Researcher: The target is a pentapeptide repeat-containing protein from an unclassified Mesorhizobium.

Target sequence: MRAREIQRSNFQGANLTNVDFTKAELGRAQFHDADISGSRFSFANLARADFRGATFTAPIDFDRAFFFLTRIEGVDLSNSAGLSQWQLNMACGDARTELPSGLTRPEDWPCQFQQE

Starting nanobody, numbered sequentially like the target: QVQLVESGGGSVQAGGSLRLSCAASGSISSLFMMGWFRQAPGKEREGVAALLVEYGAAYYADSVKGRFTVSLDNAKNTVYLQMNSLKPEDTALYYCAAGRSRILFPSIFGDYDYWGQGTQVTVSA

Modeller: Every structure and outcome here is computed rather than measured.

Researcher: True or false: mutating the binder with L52V+R102K+L104R would boost its predicted affinity.

Modeller: False; predicted affinity falls sharply. In the starting binder, L52 in CDR2 rests against target F66 and F68. In CDR3, R102 forms a salt bridge with target E25 and touches N45 and F66, while L104 has no stable partner. Valine shortens the reach and lysine loses arginine's flat charged group, but this candidate cannot be placed reliably, so the cause is unclear.

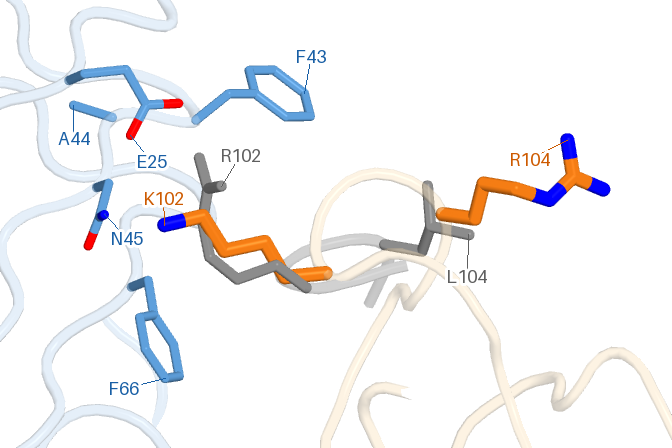
R102K and L104R, overlaid on the earlier pose near target E25, N45 and F66, with old side chains gray, new ones orange and target residues blue. Only one of the repeated predictions is pictured each time, with dashes for its possible hydrogen bonds; only those that persist from model to model count as bonds in the text.

Researcher: Is binding predicted to be stronger or weaker with Y59D+I103N+P106R?

Modeller: Much weaker, with no dependable placement. Binder Y59 lies against target M90, I103 against F43, and the backbone of P106 hydrogen-bonds to S84. Polar replacements plausibly suit those greasy partners poorly, and losing proline may loosen CDR3.

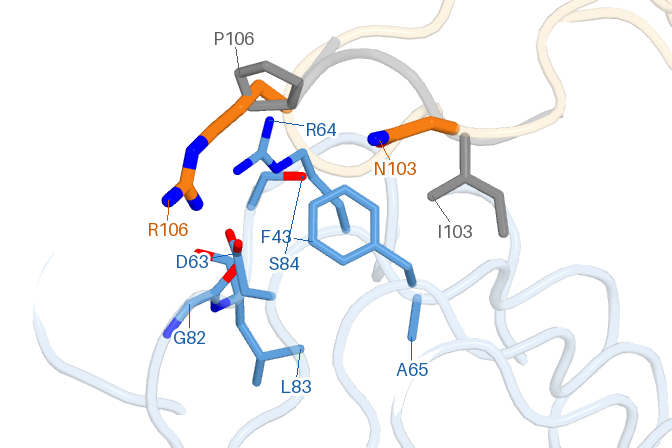
P106R and I103N, overlaid on the earlier pose near target F43, R64 and S84.

Researcher: Does F32Y+Y55E+Y59V weaken or strengthen modelled binding?

Modeller: It weakens it greatly, leaving the pose uncertain. Binder F32 in CDR1 meets target F66, and Y55 in CDR2 covers F66 and F68. The candidate adds a hydroxyl and a charge by that aromatic patch and shrinks the side chain facing M90. Any of these could be responsible.

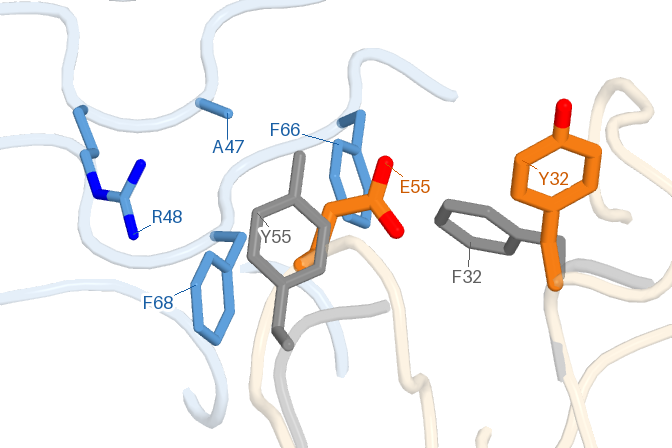
Y55E and F32Y, overlaid on the earlier pose near target F66 and F68.

Researcher: Would R102T+I103D+S107Y raise predicted affinity?

Modeller: No, it goes down, and the new contacts are uncertain. Threonine cannot reproduce the salt bridge to target E25, aspartate is an unlikely partner for target F43, and tyrosine adds bulk where the binder's small S107 meets target W86.

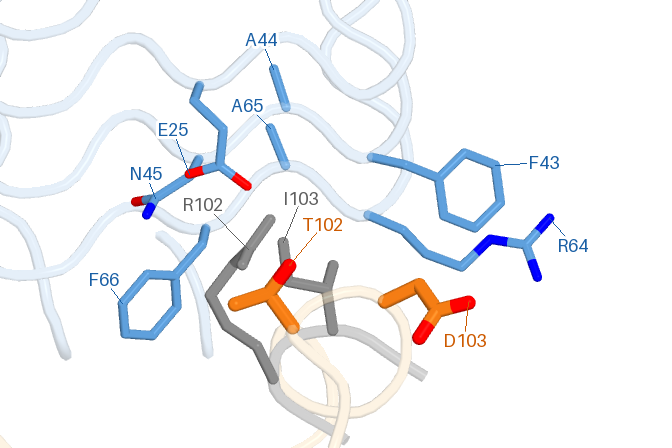
R102T and I103D near target E25, F43 and F66.

Researcher: Pick the word for predicted binding with F32V+P106I+F109V: stronger or weaker?

Modeller: Weaker, by a wide margin. The binder loses the rings that touch target F66 and W86, plus the proline by S84. All three replacements are hydrophobic, so shape may matter as well as greasiness, though there is no trustworthy pose to confirm it.

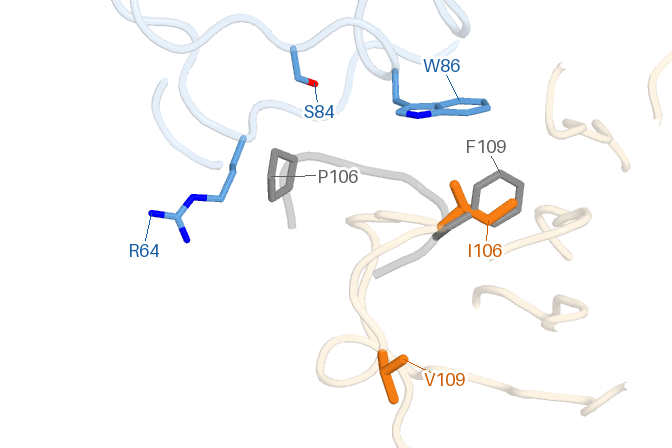
P106I and F109V, overlaid on the earlier pose near target R64, S84 and W86.

Researcher: What does F105M alone do to modelled binding?

Modeller: It holds about steady. This CDR3 residue only grazes target R64 as either phenylalanine or methionine, which suggests its ring contributes little.

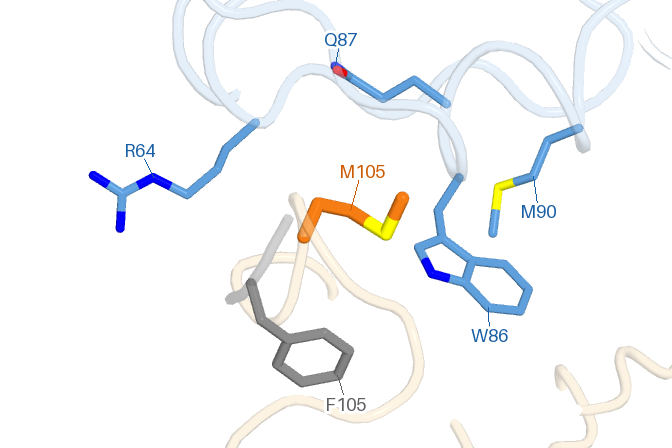
F105M near target R64, W86, Q87 and M90.

Researcher: True or false: L52I+I103A+F105W improves predicted affinity.

Modeller: False; it drops steeply, and no pose is convincing. Isoleucine reshapes the binder's contact with target F66 and F68, alanine removes most of the side chain against F43, and tryptophan adds bulk near R64. Their effects cannot be separated.

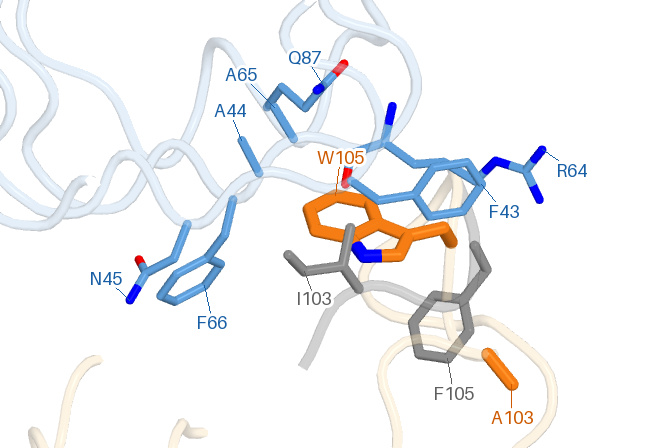
F105W and I103A, overlaid on the earlier pose near target F43, R64 and F66.

Researcher: Stronger or weaker in the prediction with G110D?

Modeller: Neither; about equal. Neither glycine nor aspartate at this CDR3 position keeps a target contact. Binder L104 now touches target F66, with no evident benefit.

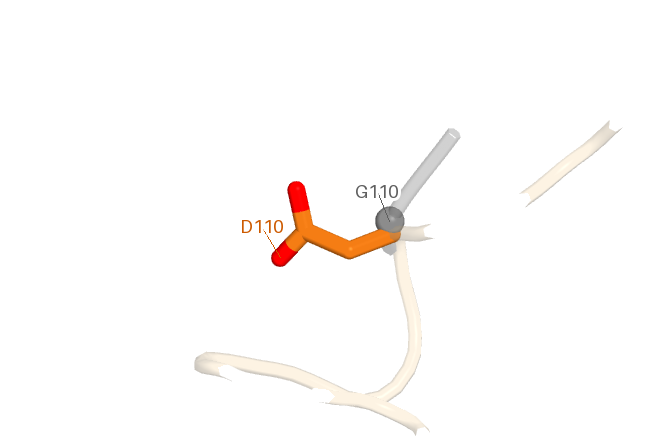
G110D, with no target residue close enough to draw.

Researcher: Does M33A+S107D+I108S+F109S weaken or strengthen predicted binding?

Modeller: It weakens it severely, and the placement becomes unreliable. Binder residues 107 to 109 all lie against target W86, with I108 also reaching M90. Stripping two large hydrophobic side chains there is a plausible cause. M33 has no lasting target contact but might support the loops.

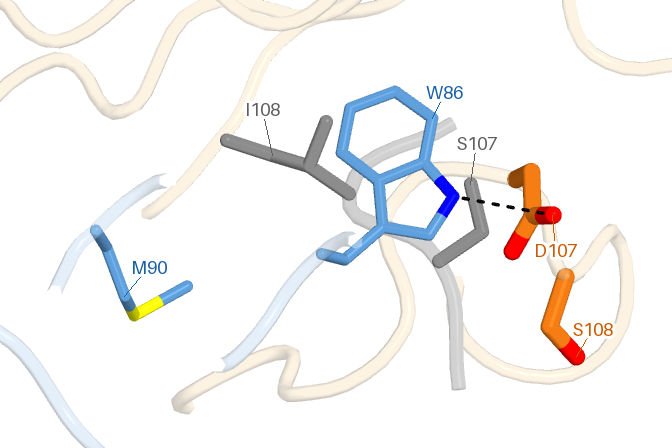
S107D and I108S near target W86 and M90.

Researcher: Would L104N+F105M+S107D+D111E boost predicted affinity?

Modeller: Yes, it goes up, and this candidate becomes the working design. The contacts do not explain why. Binder positions 104 and 111 have no stable partner before or after, 105 loses its faint touch on target R64, and D107 only brushes W86, where serine sat more closely.

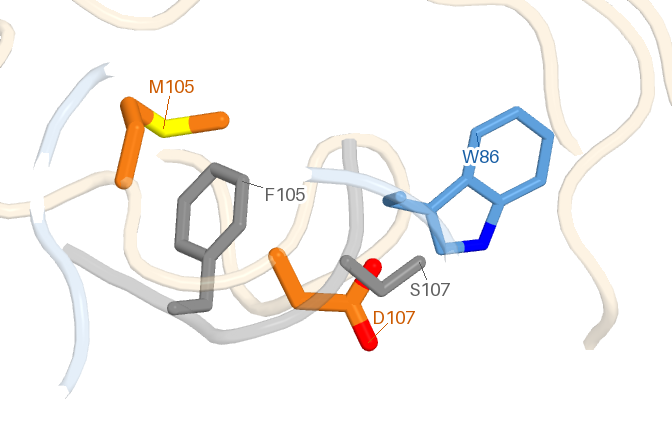
F105M and S107D near target W86, with the old binder overlaid on the new pose.

Researcher: With G110D on this working design, is modelled binding stronger or weaker?

Modeller: Weaker. Position 110 again makes no lasting target contact in either form. Another acid near binder D107 and E111, or the loss of glycine's flexibility, might disturb the loop, but that is conjecture.

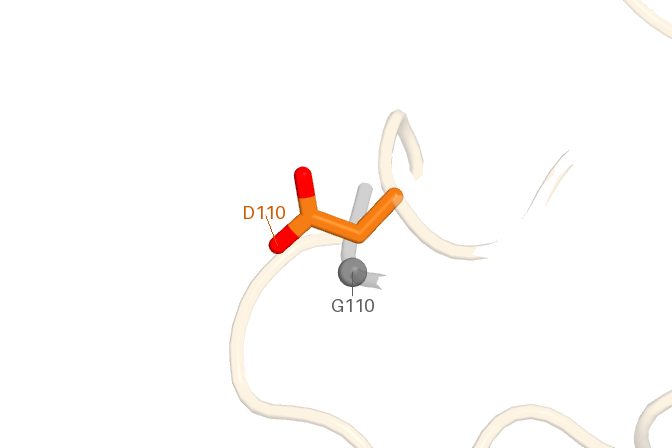
G110D, with no target residue within drawing range.

Researcher: Which way does Y55V+Y59H+D107S move predicted binding?

Modeller: Far down, with no credible pose. In the working design, Y55 covers target F66 and F68, and Y59 now spans W86 and M90. Smaller side chains probably cover these hydrophobic patches less well. The return to serine beside W86 may also contribute.

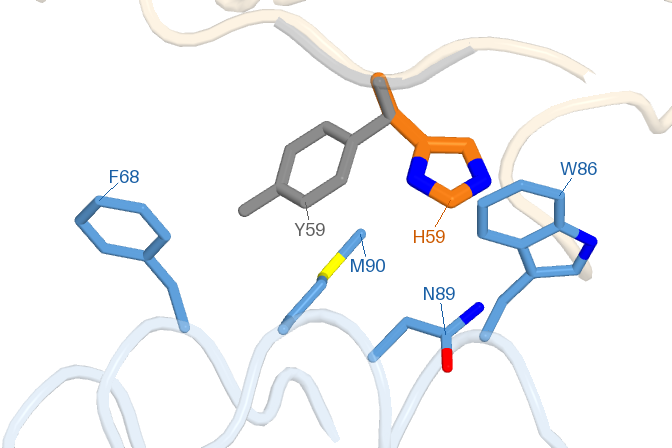
Y59H, overlaid on the earlier pose near target F68, W86 and M90.

Researcher: True or false: L31F+I108A+G110D increases predicted affinity.

Modeller: True; it rises greatly, giving a new working design with a shifted pose. Binder 108 gives up target W86 and M90 and, as alanine, just skims R64. D110, unpartnered as glycine, forms a salt bridge with that arginine. Position 31 in CDR1 still has no stable contact.

Elsewhere, binder Y59 gains target N89, framework A61 gains W86, and N104 gains F66. Binder Y55 loses F66, A57 loses F68, and P106 loses a contact with R64. Perhaps the smaller residue at 108 lets the binder resettle so that D110 finds a partner, but no mutation can take sole credit.

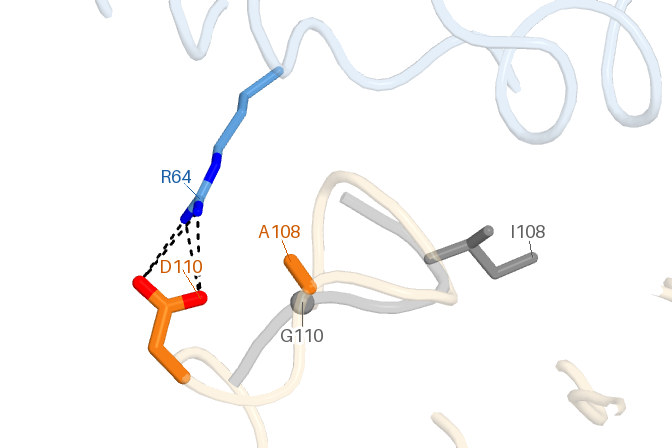
I108A and G110D near target R64, with the old binder overlaid on the new pose.

Researcher: Is L52Q+Y55R+Y59W+R102Y expected to bind more strongly or more weakly?

Modeller: Much more weakly, in a different pose. Binder Q52 and R55 keep contact with target F68. R55 also touches L69, hydrogen-bonds to the backbone of N89, M90 and A91, and forms a salt bridge with target D108. However, binder W59 keeps only W86, losing N89 and M90. Y102 gives up target E25 and N45, lying on A47, F66 and F68 instead. The new polar contacts apparently fail to make up for the losses.

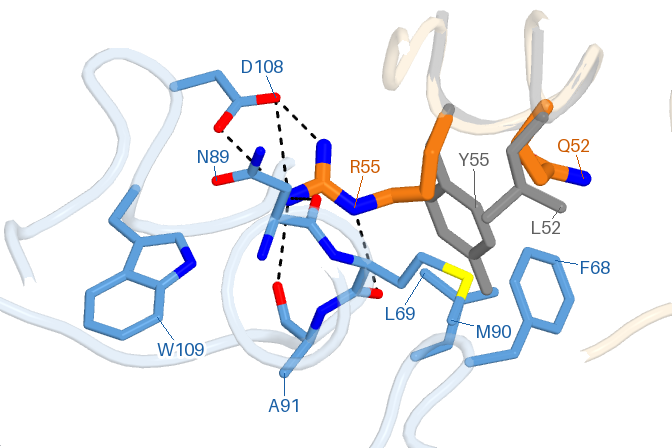
Y55R and L52Q near target F68, M90 and D108, with the old binder overlaid on the new pose.

Researcher: Does E111D weaken or strengthen modelled binding?

Modeller: It strengthens it, so this reversion enters the working design. Binder E111 had by now formed a salt bridge with target R64. The shorter aspartate makes no lasting contact, and D110's bridge disappears too. Meanwhile, binder N104 gains a hydrogen bond to the backbone of target F43 and settles against A65. That closer fit may be worth more than the charge pairs.

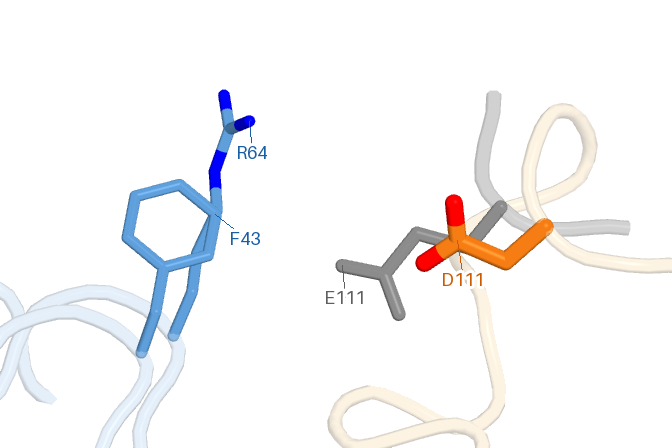
E111D near target F43 and R64.

Researcher: Would Y55D lift predicted affinity?

Modeller: No, it falls sharply, and the binder can no longer be placed with confidence. Y55 lies against target F68, and a short, charged aspartate offers no comparable surface. This single mutation suggests the ring matters, consistent with the poor candidates carrying glutamate, valine or arginine there.

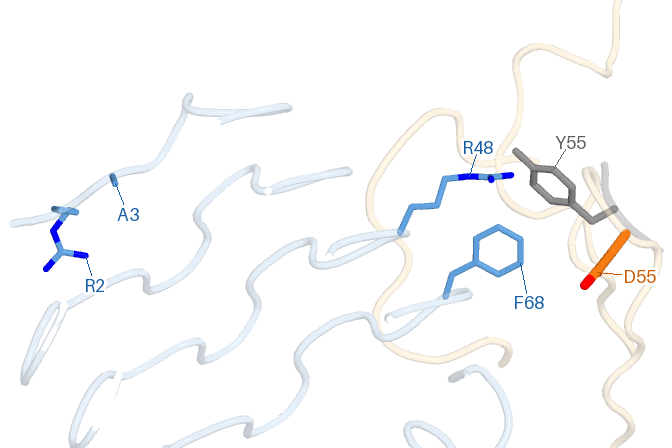
Y55D near target R48 and F68.

Researcher: Which design is best overall?

Modeller: The working design after E111D, which has a confidently modelled interface and is predicted to bind far better than the start. It carries L31F+L104N+F105M+S107D+I108A+G110D.

Final sequence: QVQLVESGGGSVQAGGSLRLSCAASGSISSFFMMGWFRQAPGKEREGVAALLVEYGAAYYADSVKGRFTVSLDNAKNTVYLQMNSLKPEDTALYYCAAGRSRINMPDAFDDYDYWGQGTQVTVSA

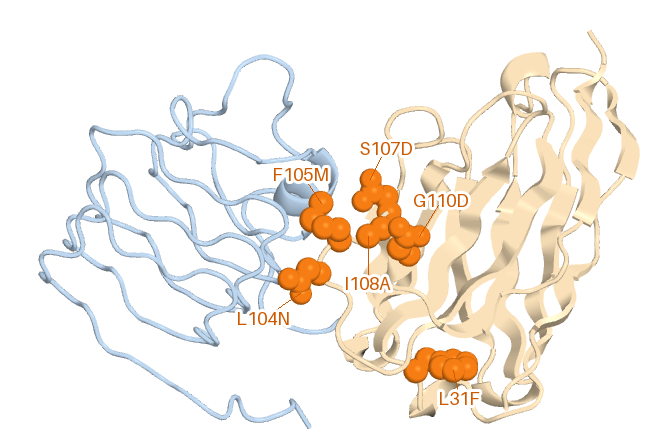
The final complex, with the target pale blue, the binder pale orange and side chains that differ from the start as orange spheres.

Researcher: What does this target want from a binder?

Modeller: The predictions favor hydrophobic cover on two patches. On the target's loops, binder F32 meets F66, while L52 and Y55 meet F68. On its helical side, binder Y59 and P106 cover W86 and M90, with A61 also against W86 and M105 against Q87 and R64.

They also favor well-placed polar groups in CDR3. Binder R102 pairs with target E25, N104 hydrogen-bonds to the backbone of F43 and R64, and D107 hydrogen-bonds to W86. A small residue at 108 belongs to the best combination, and aspartate is preferred to glutamate at 111.

The clearest thing to avoid is trading Y55's ring for a small acid. Replacing F32, L52, Y59, R102, I103, P106 or F109 also looks risky, though those changes come only in groups. Extra salt bridges to target R64 do not necessarily improve predicted binding.